Q: The target is C-type lectin domain family 4 member E-like, from Clupeocephala, possibly just one domain of it: MWRYFNHSLYHIGFQWGNWSQSRQYCREKSADLVIINSREEQEFVDSLSKGSFASFWIGLTDRDTEGVWKWVDGTALNTGYWDGGSPSNLNGNEDCVATDHNFYSLKSWNAVSCSNRLSLICEKRLF

The starting nanobody, numbered sequentially along its chain, is: QVQLQESGGGLVQAGGSLRLSCAASGNILSRYRMGWYRQAPGKEREFVAAINRYGETLYADSVKGRFTISRDNAKNTVYLQMNSLKPEDTAVYYCASLLSGYWGQGTQVTVSS

Predicted starting complex, target first:
């Protein structure tokens, strides 16, 4: 099911995959992993996922340059909605970002291993 | 590799109690929130309860007041105390660490009338 917000369509997928598999799932639907670049967008994404009690991949990674977070469209992270303990970079391999809004809507992002198997949120931008 | 193993399921009469355990490997409880889900035959899997690393809890409306999630960091174990059980609580119960992407194998709970 696709939900409309601010010129984009959003889809929550419960396919349990790693970050790359999850990105490919979105790409096969002519979308990509969600980019969250405003408070309003973060609150909307929270409203989609609240109560499902799943963690969801978003389109944010630092795999290109450690410590430099970039969205899947190549733009740099501006404002992040991190959990208070993240990013921690334990073992230097927590390079992908997941969100979970069940506890804190504006402090929900965690940097985790890209090999973890999670659900996903796709975004398809409308023209 | 993280492993989650549920135990404590079984057959119980309505009104009775069970305590489920979820033993985890590694330091998962110190980093990640833990949750319980359940799935009855022919139904979608549904959320039951969650506890984060700070001890804060969430419950599905259908179990509030009857179920309690807790954790013991020394034993690396999460518990689900289920009281006042009803036949509609019959399901396979799964423990999960969602941020790490791991699920247990499930434990069957059957509540007879």
């Amino acid at each position: 099911m696709w939900r409309y917000f601010n010129h984009s369509l959003y889809h929550i997928g419960f396919q349990w995959g790693n970050w790359s598999q999850s990105r490919q799932y979105c790409r096969e639907k002519s979308a990509d992993l969600v980019i969250i670049n405003s408070r309003e967008e973060q609150e909307f994404v929270d409203s989609l996922s609240k109560g499902s009690f799943a963690s969801f991949w978003i389109g944010l990674t630092d795999r290109d340059t450690e410590g430099v977070w970039k969205w899947v469209d190549g733009t740099a992270l501006n404002t992040g909605y991190w959990d208070g303990g993240s990013p921690s970079n334990l073992n230097g391999n927590e390079d992908c970002v997941a969100t979970d809004h069940n506890f804190y809507s504006l402090k929900s992002w965690n940097a985790v291993s890209c090999s973890n198997r999670l659900s996903l949120i796709c975004e398809k931008r409308l023209f | 590799q993280v492993q989650l193993q549920e135990s404590g399921g079984g057959l119980v009469q309505a009104g009775g109690s069970l305590r489920l355990s979820c033993a985890a490997s590694g330091n998962i409880l110190s980093r990640y929130r833990m949750g319980w889900y359940r799935q009855a035959p022919g139904k979608e899997r549904e959320f039951v309860a969650a506890i984060n690393r700070y001890g804060e809890t969430l419950y599905a409306d259908s179990v509030k007041g009857r179920f309690t999630i807790s954790r013991d960091n020394a034993k690396n174990t999460v518990y689900l105390q289920m009281n006042s059980l009803k036949p509609e609580d019959t399901a396979v119960y799964y423990c999960a660490s969602l941020l790490s992407g791991y699920w247990g194998q499930g434990t069957q709970v059957t509540v007879s009338s």

A: Every structure and binding outcome here is computed, not measured.

Q: Would R31S with S100T hurt how this binder sticks to the target?

A: No, likely no real effect is the prediction. In CDR1, R31S gives up a salt bridge to target E94 and contact with L90, which seem dispensable here. CDR3 position 100 only grazes the target either way. The starting design stays the template, the best so far.

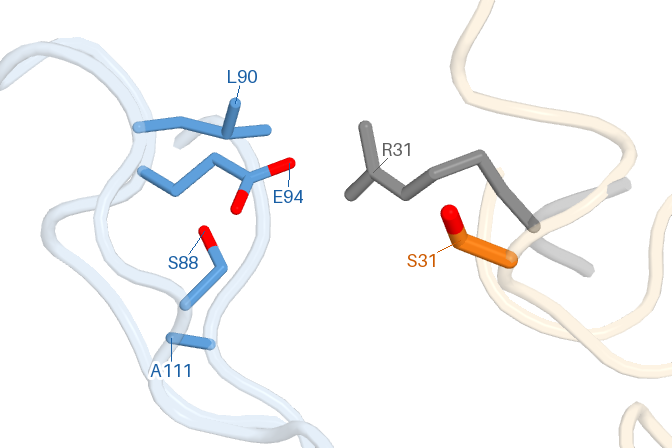
R31S near target L90 and E94, with the old side chain gray, the new one orange and the target's residues blue. The close-ups each come from a single predicted structure, whose polar contacts are dashed; the text counts only contacts that most of the models share.

Q: I'm thinking about R31M and N52W. Worth it?

A: Probably not; binding is predicted to fall sharply, with no reliable placement. Losing R31 was tolerated before, so suspicion leans toward CDR2, where a bulky tryptophan replaces the N52 lying against target F103.

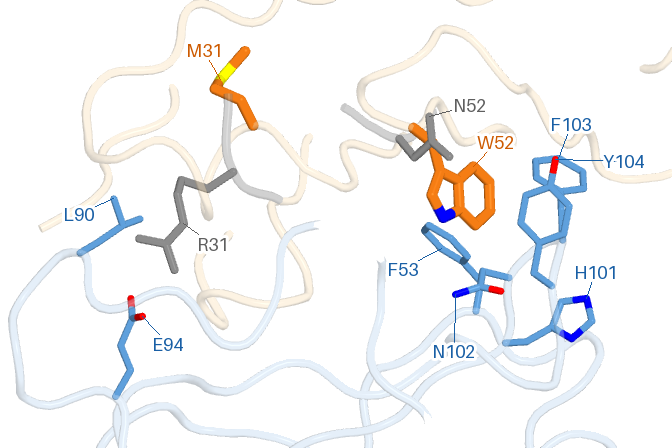
N52W and R31M, with target L90, E94 and F103.

Q: Would E56W with L98W be a gain or a loss?

A: A predicted loss, with no trustworthy docking. E56 in CDR2 touches target F103 and hydrogen-bonds to Y104, while L98 in CDR3 only skims target F53 and S55. Either tryptophan could be too large.

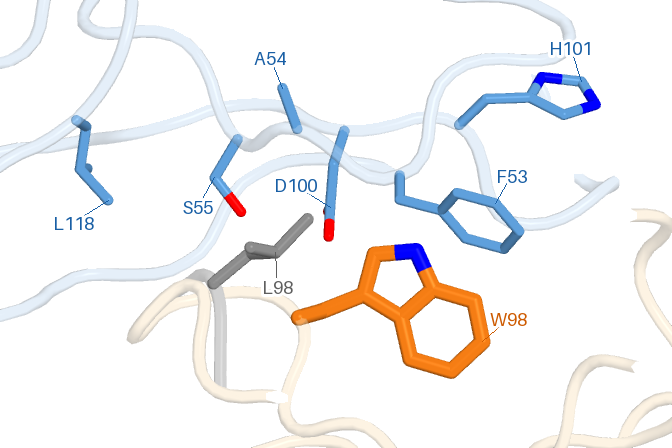
L98W beside target F53, A54 and S55.

Q: I was wondering whether Y54S with L58V makes this a weaker binder.

A: Not weaker; predicted stronger, in fact. Both CDR2 side chains shrink and the binder resettles. S54 meets target G84, where tyrosine only brushed the loop, and V58 lies against target F103 and Y104 instead of N102 and F103. Target D83 trades its salt bridge with binder R53 for one with R33 and a hydrogen bond from N52, while binder Y32 bonds to target N116. Smaller residues may allow this fit. This becomes the template.

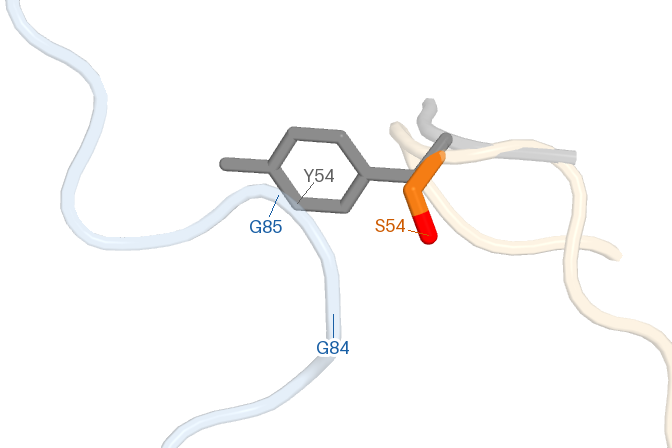
Y54S beside target G84 and G85, with the old binder laid onto the new pose.

Q: Would N52W, S54L, Y59F and L98E together hurt?

A: Yes, they're predicted to hurt. The binder shifts: W52 leaves target D83 for H101 through F103, L54 loses G84, and E98 gives up leucine's contact with target F53 and D100. Position 59 hardly participates. Letting go of the target's D83 loop may be the cost.

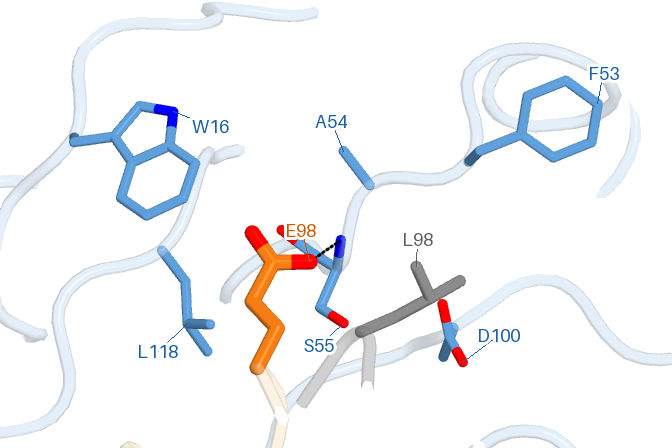
L98E among target F53, S55, D100 and L118.

Q: Are R53V, S54P, V58G and L98I worth making?

A: Probably not; a large drop is predicted. R53 forms a salt bridge with target E94 and bonds to the A111 backbone, which valine's side chain cannot do. All three altered CDR2 positions lose steady contact as the binder moves, and I98 retains only target S55.

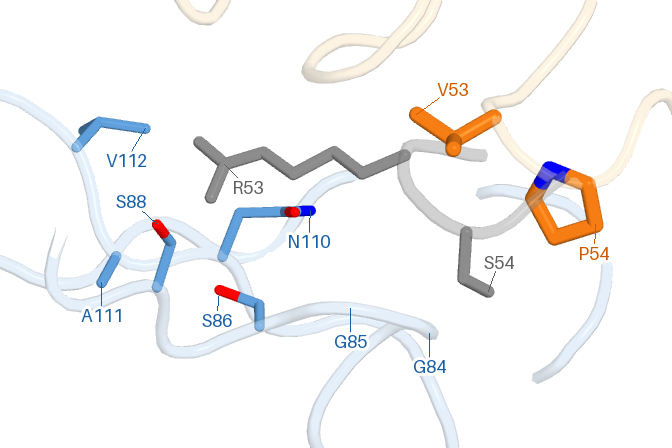
R53V and S54P, with target G84, G85 and A111.

Q: Y32M with R53Y: gain or loss?

A: A large predicted loss. M32 abandons target V112 and N116. Y53 finds hydrogen bonds along target D83 to G85, but the E94 salt bridge goes, and binder N52 leaves that loop in the shifted complex. The new bonds apparently do not compensate.

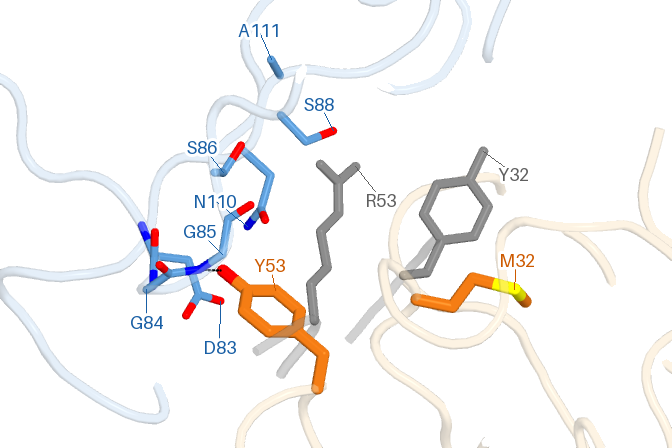
R53Y and Y32M, with target D83, G84 and G85.

Q: Do V58M and L99Q make it a weaker binder?

A: Not weaker; the prediction is stronger. M58 keeps valine's contacts with target F103 and Y104. In CDR3, Q99 gives up target S55 and V112 but adds hydrogen bonds to D100 and N110, keeping its backbone bond to N116. An amide may suit this polar patch, though neither change is isolated. Both enter the template.

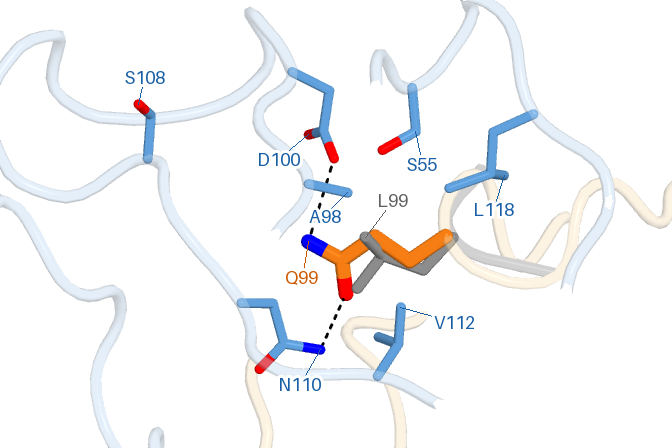
L99Q near target D100, N110 and V112.

Q: Would Y32S, R33I, R53Q and S100P hurt?

A: Yes, they're predicted to hurt badly, leaving no dependable complex. R33 in CDR1 pairs with target D83 and D100, and R53 with E94. Removing both positive charges from this acidic surface is a plausible cause.

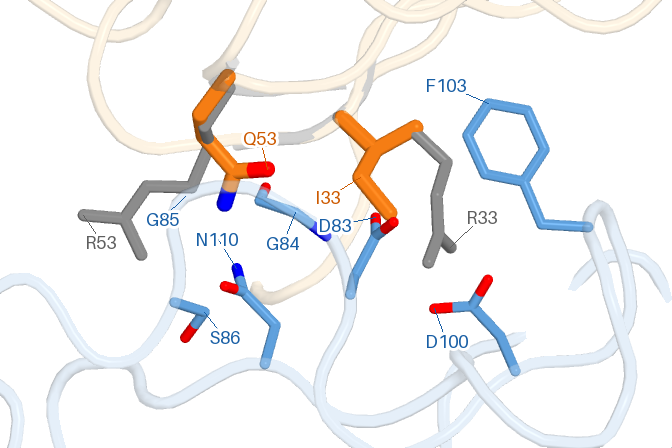
R53Q and R33I near target D83, G85 and D100, with the variant laid onto the earlier design's pose.

Q: I'm considering R31K, R33N, S54I and G101D. Worth it?

A: Probably not; predicted binding falls steeply. Binder K31 pairs with target E94, and binder D101 with R117. But N33 replaces arginine's salt bridges with a hydrogen bond to target D100, I54 loses target G84, and the binder shifts. New charge pairs elsewhere do not seem to make up for that.

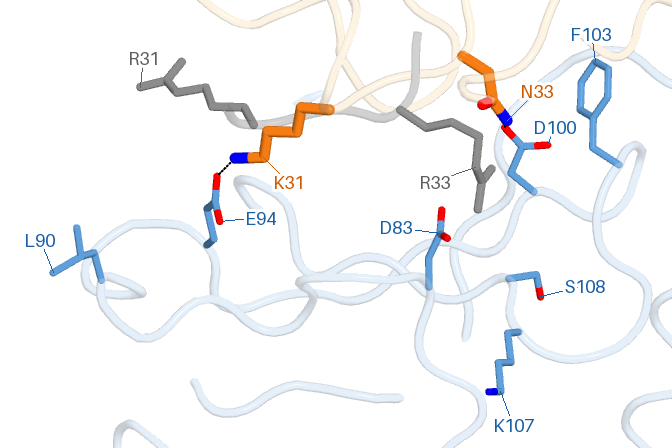
R33N and R31K, with target D83, E94 and D100.

Q: Would L29V with Q99N be a gain or a loss?

A: Neither one, by prediction. Position 29 has no lasting target contact either way. The shorter N99 trades hydrogen bonds to target D100 and N110 for contact with V112, keeping the backbone bond to N116. Glutamine's extra bonds therefore look optional. The template is unchanged.

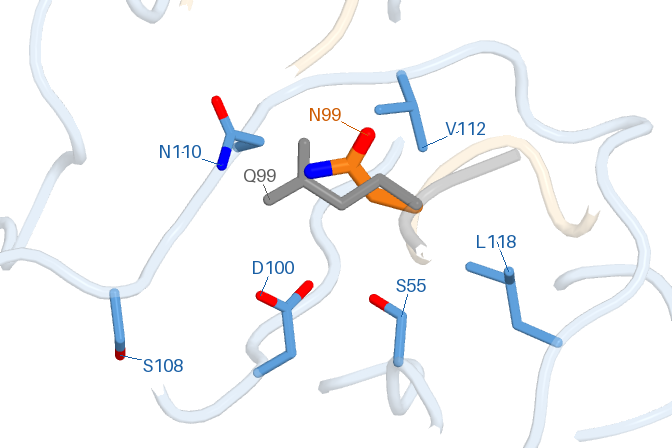
Q99N near target D100, N110 and V112.

Q: Might R33N, S54L, S100N and G101L weaken the binder?

A: Yes, a much weaker binder is predicted, with no settled placement. Binder positions 100 and 101 scarcely reach the target in the template, so losing R33's salt bridges and S54's fit against target G84 is the likelier explanation.

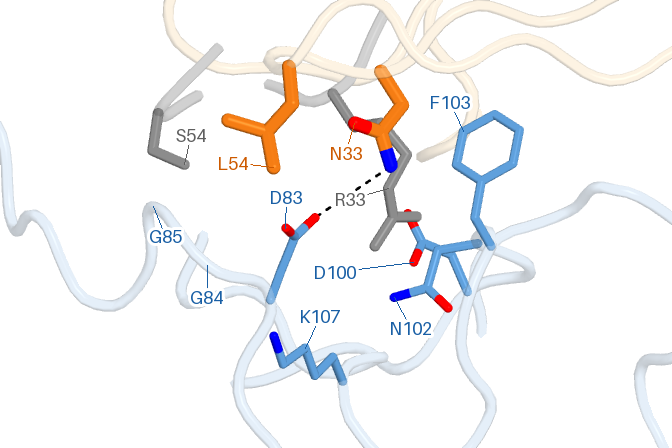
R33N and S54L, with target D83, G84 and D100.

Q: Would R33S with L98V hurt?

A: Yes, a severe loss is predicted, and the docking is uncertain. Serine cannot replace arginine's charge beside target D83 and D100, and valine has less reach than the leucine touching target F53 and D100. Either could matter.

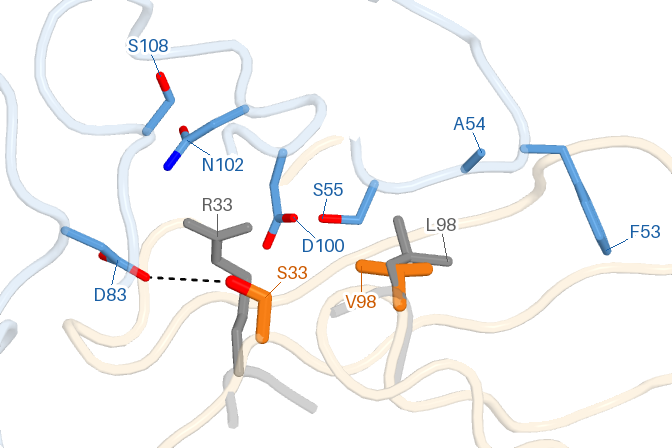
L98V and R33S, with target F53, D83 and D100.

Q: What about R31T, M58L, L98I and S100D? Worth it?

A: Probably not; binding is predicted to fall a long way. T31, L58 and I98 largely keep their partners. The binder's new D100 bonds to target N116, while its Y32 and Q99 lose their bonds to that residue. That exchange may contribute, but the contacts don't explain so large a drop.

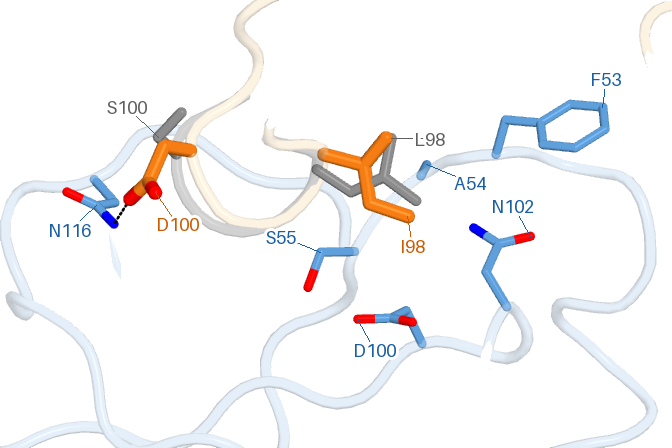
L98I and S100D, with target F53, D100 and N116.

Q: Gain or loss for Y32N, M58V, Q99N and G101N?

A: A predicted gain. N101 in CDR3 rests against target W16 and bonds to the R117 backbone, where glycine hardly reached. V58 keeps target F103 and Y104, N99 meets V112, and binder R53 adds a bond to target S86. N32 loses tyrosine's contacts, and R33 lets go of target D83. As Q99N was neutral earlier, N101 is a plausible contributor, though it isn't isolated. All four join the template.

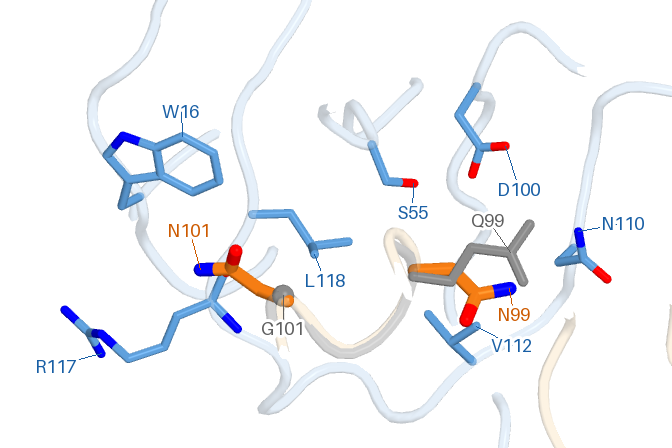
Q99N and G101N, with target W16, V112 and R117.

Q: Could you tell me whether R31T, R53I, S100D and N101G weaken it?

A: Yes, it is predicted to be far weaker. Both arginine salt bridges to target E94 disappear. I53 keeps only target G85, losing the bonds to S86 and A111, and G101 gives up target W16 and R117. A bond from binder D100 to target N116 apparently cannot offset this.

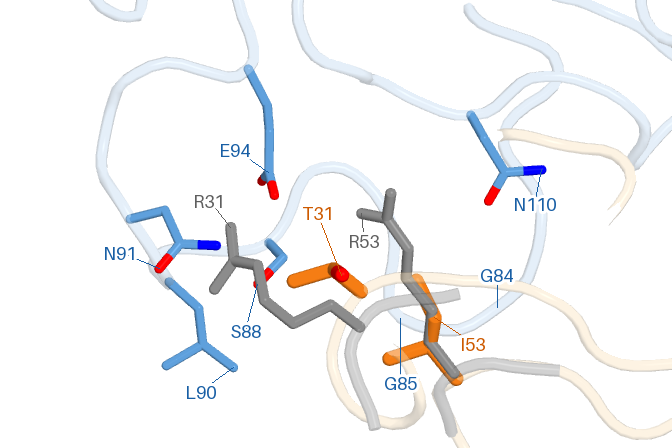
R53I and R31T, with target G85, L90 and E94.

Q: Would S54P with N101L hurt?

A: Yes, heavily, in the prediction, and no credible complex emerges. Proline may distort the CDR2 turn against target G84, while leucine lacks an amide for bonding to the target's R117 backbone.

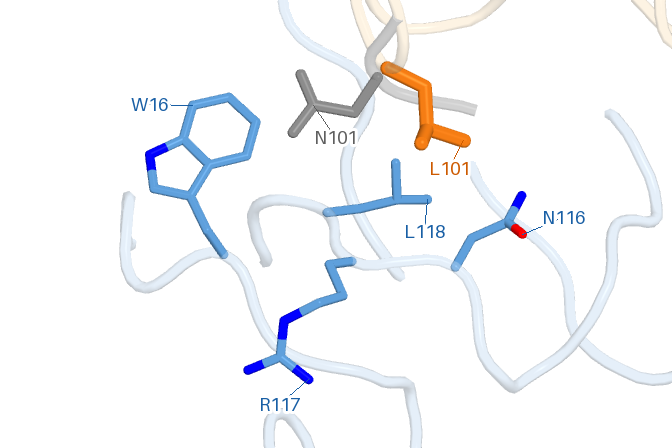
N101L near target W16 and R117, with the variant laid onto the earlier design's pose.

Q: Are R33K, N52D, R53Y and N99Y worth trying?

A: Probably not; predicted binding drops sharply, without a clear placement. D52 would put a negative charge where asparagine bonds to target D83, and Y53 cannot form the E94 salt bridge. Y99 adds bulk near target V112. K33 keeps its charge, but can't be judged in this company.

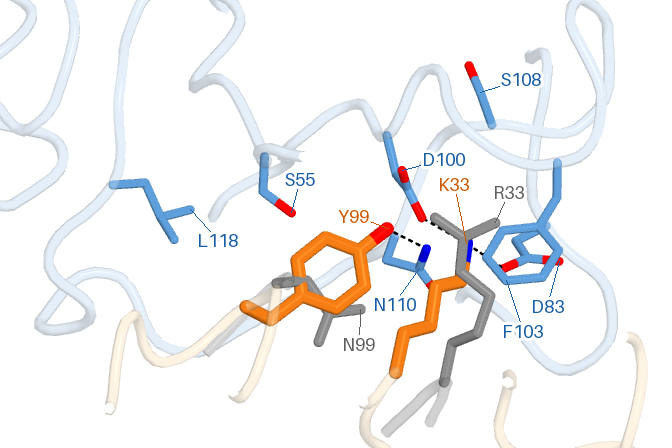
N99Y and R33K, with target D83, D100 and N110.

Q: Would E56K with N99R be a gain or a loss?

A: A large predicted loss, with the binding position unresolved. E56 sits near the like-charged target D83, but also pairs with target K107, which lysine would repel. Arginine may also be too long for N99's place beside target V112.

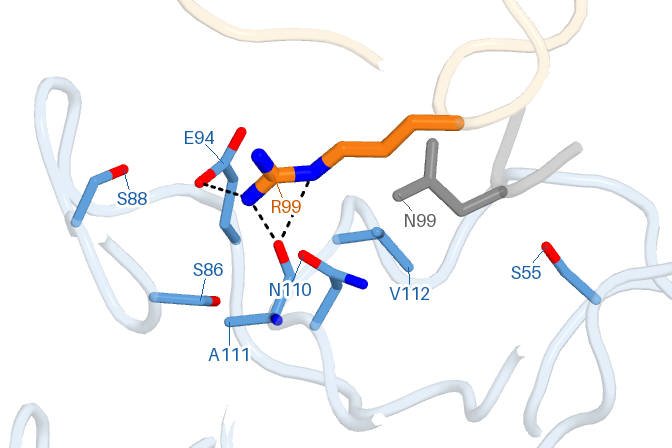
N99R near target N110, A111 and V112.

Q: Which design comes out best?

A: The template carrying Y32N, Y54S, L58V, L99N and G101N. It has a confidently modelled interface and is predicted to bind far better than the start: QVQLQESGGGLVQAGGSLRLSCAASGNILSRNRMGWYRQAPGKEREFVAAINRSGETVYADSVKGRFTISRDNAKNTVYLQMNSLKPEDTAVYYCASLNSNYWGQGTQVTVSS

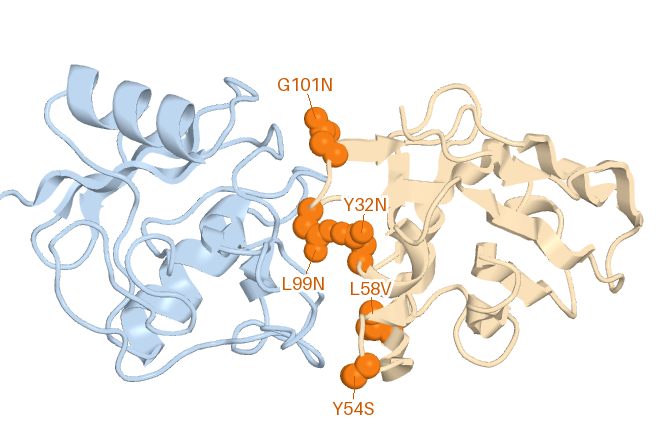
The final complex, target pale blue and binder pale orange, with side chains that differ from the start as orange spheres.

Q: What does this target want from a binder?

A: The predictions favor arginines at binder positions 33 and 53, facing target D100 and E94. Every candidate replacing either fares much worse, though always with other changes present. The target's D83 and G84 seem to suit small polar residues, binder N52 and S54, while binder E56 pairs with target K107.

The target's aromatic patches favor hydrophobic partners: valine or methionine at binder 58, with framework F47, against F103, and binder L98, Y37 and W103 against F53. In CDR3, the predictions favor an amide at 99, its backbone bonded to target N116, and asparagine at 101 beside target W16 and R117. Binder R31 and Y32 appear more negotiable.

They discourage bulk or negative charge at binder 52, large hydrophobic residues or proline at 54, replacing E56 or L98, and aspartate at 100, although these too are inferences from combined changes.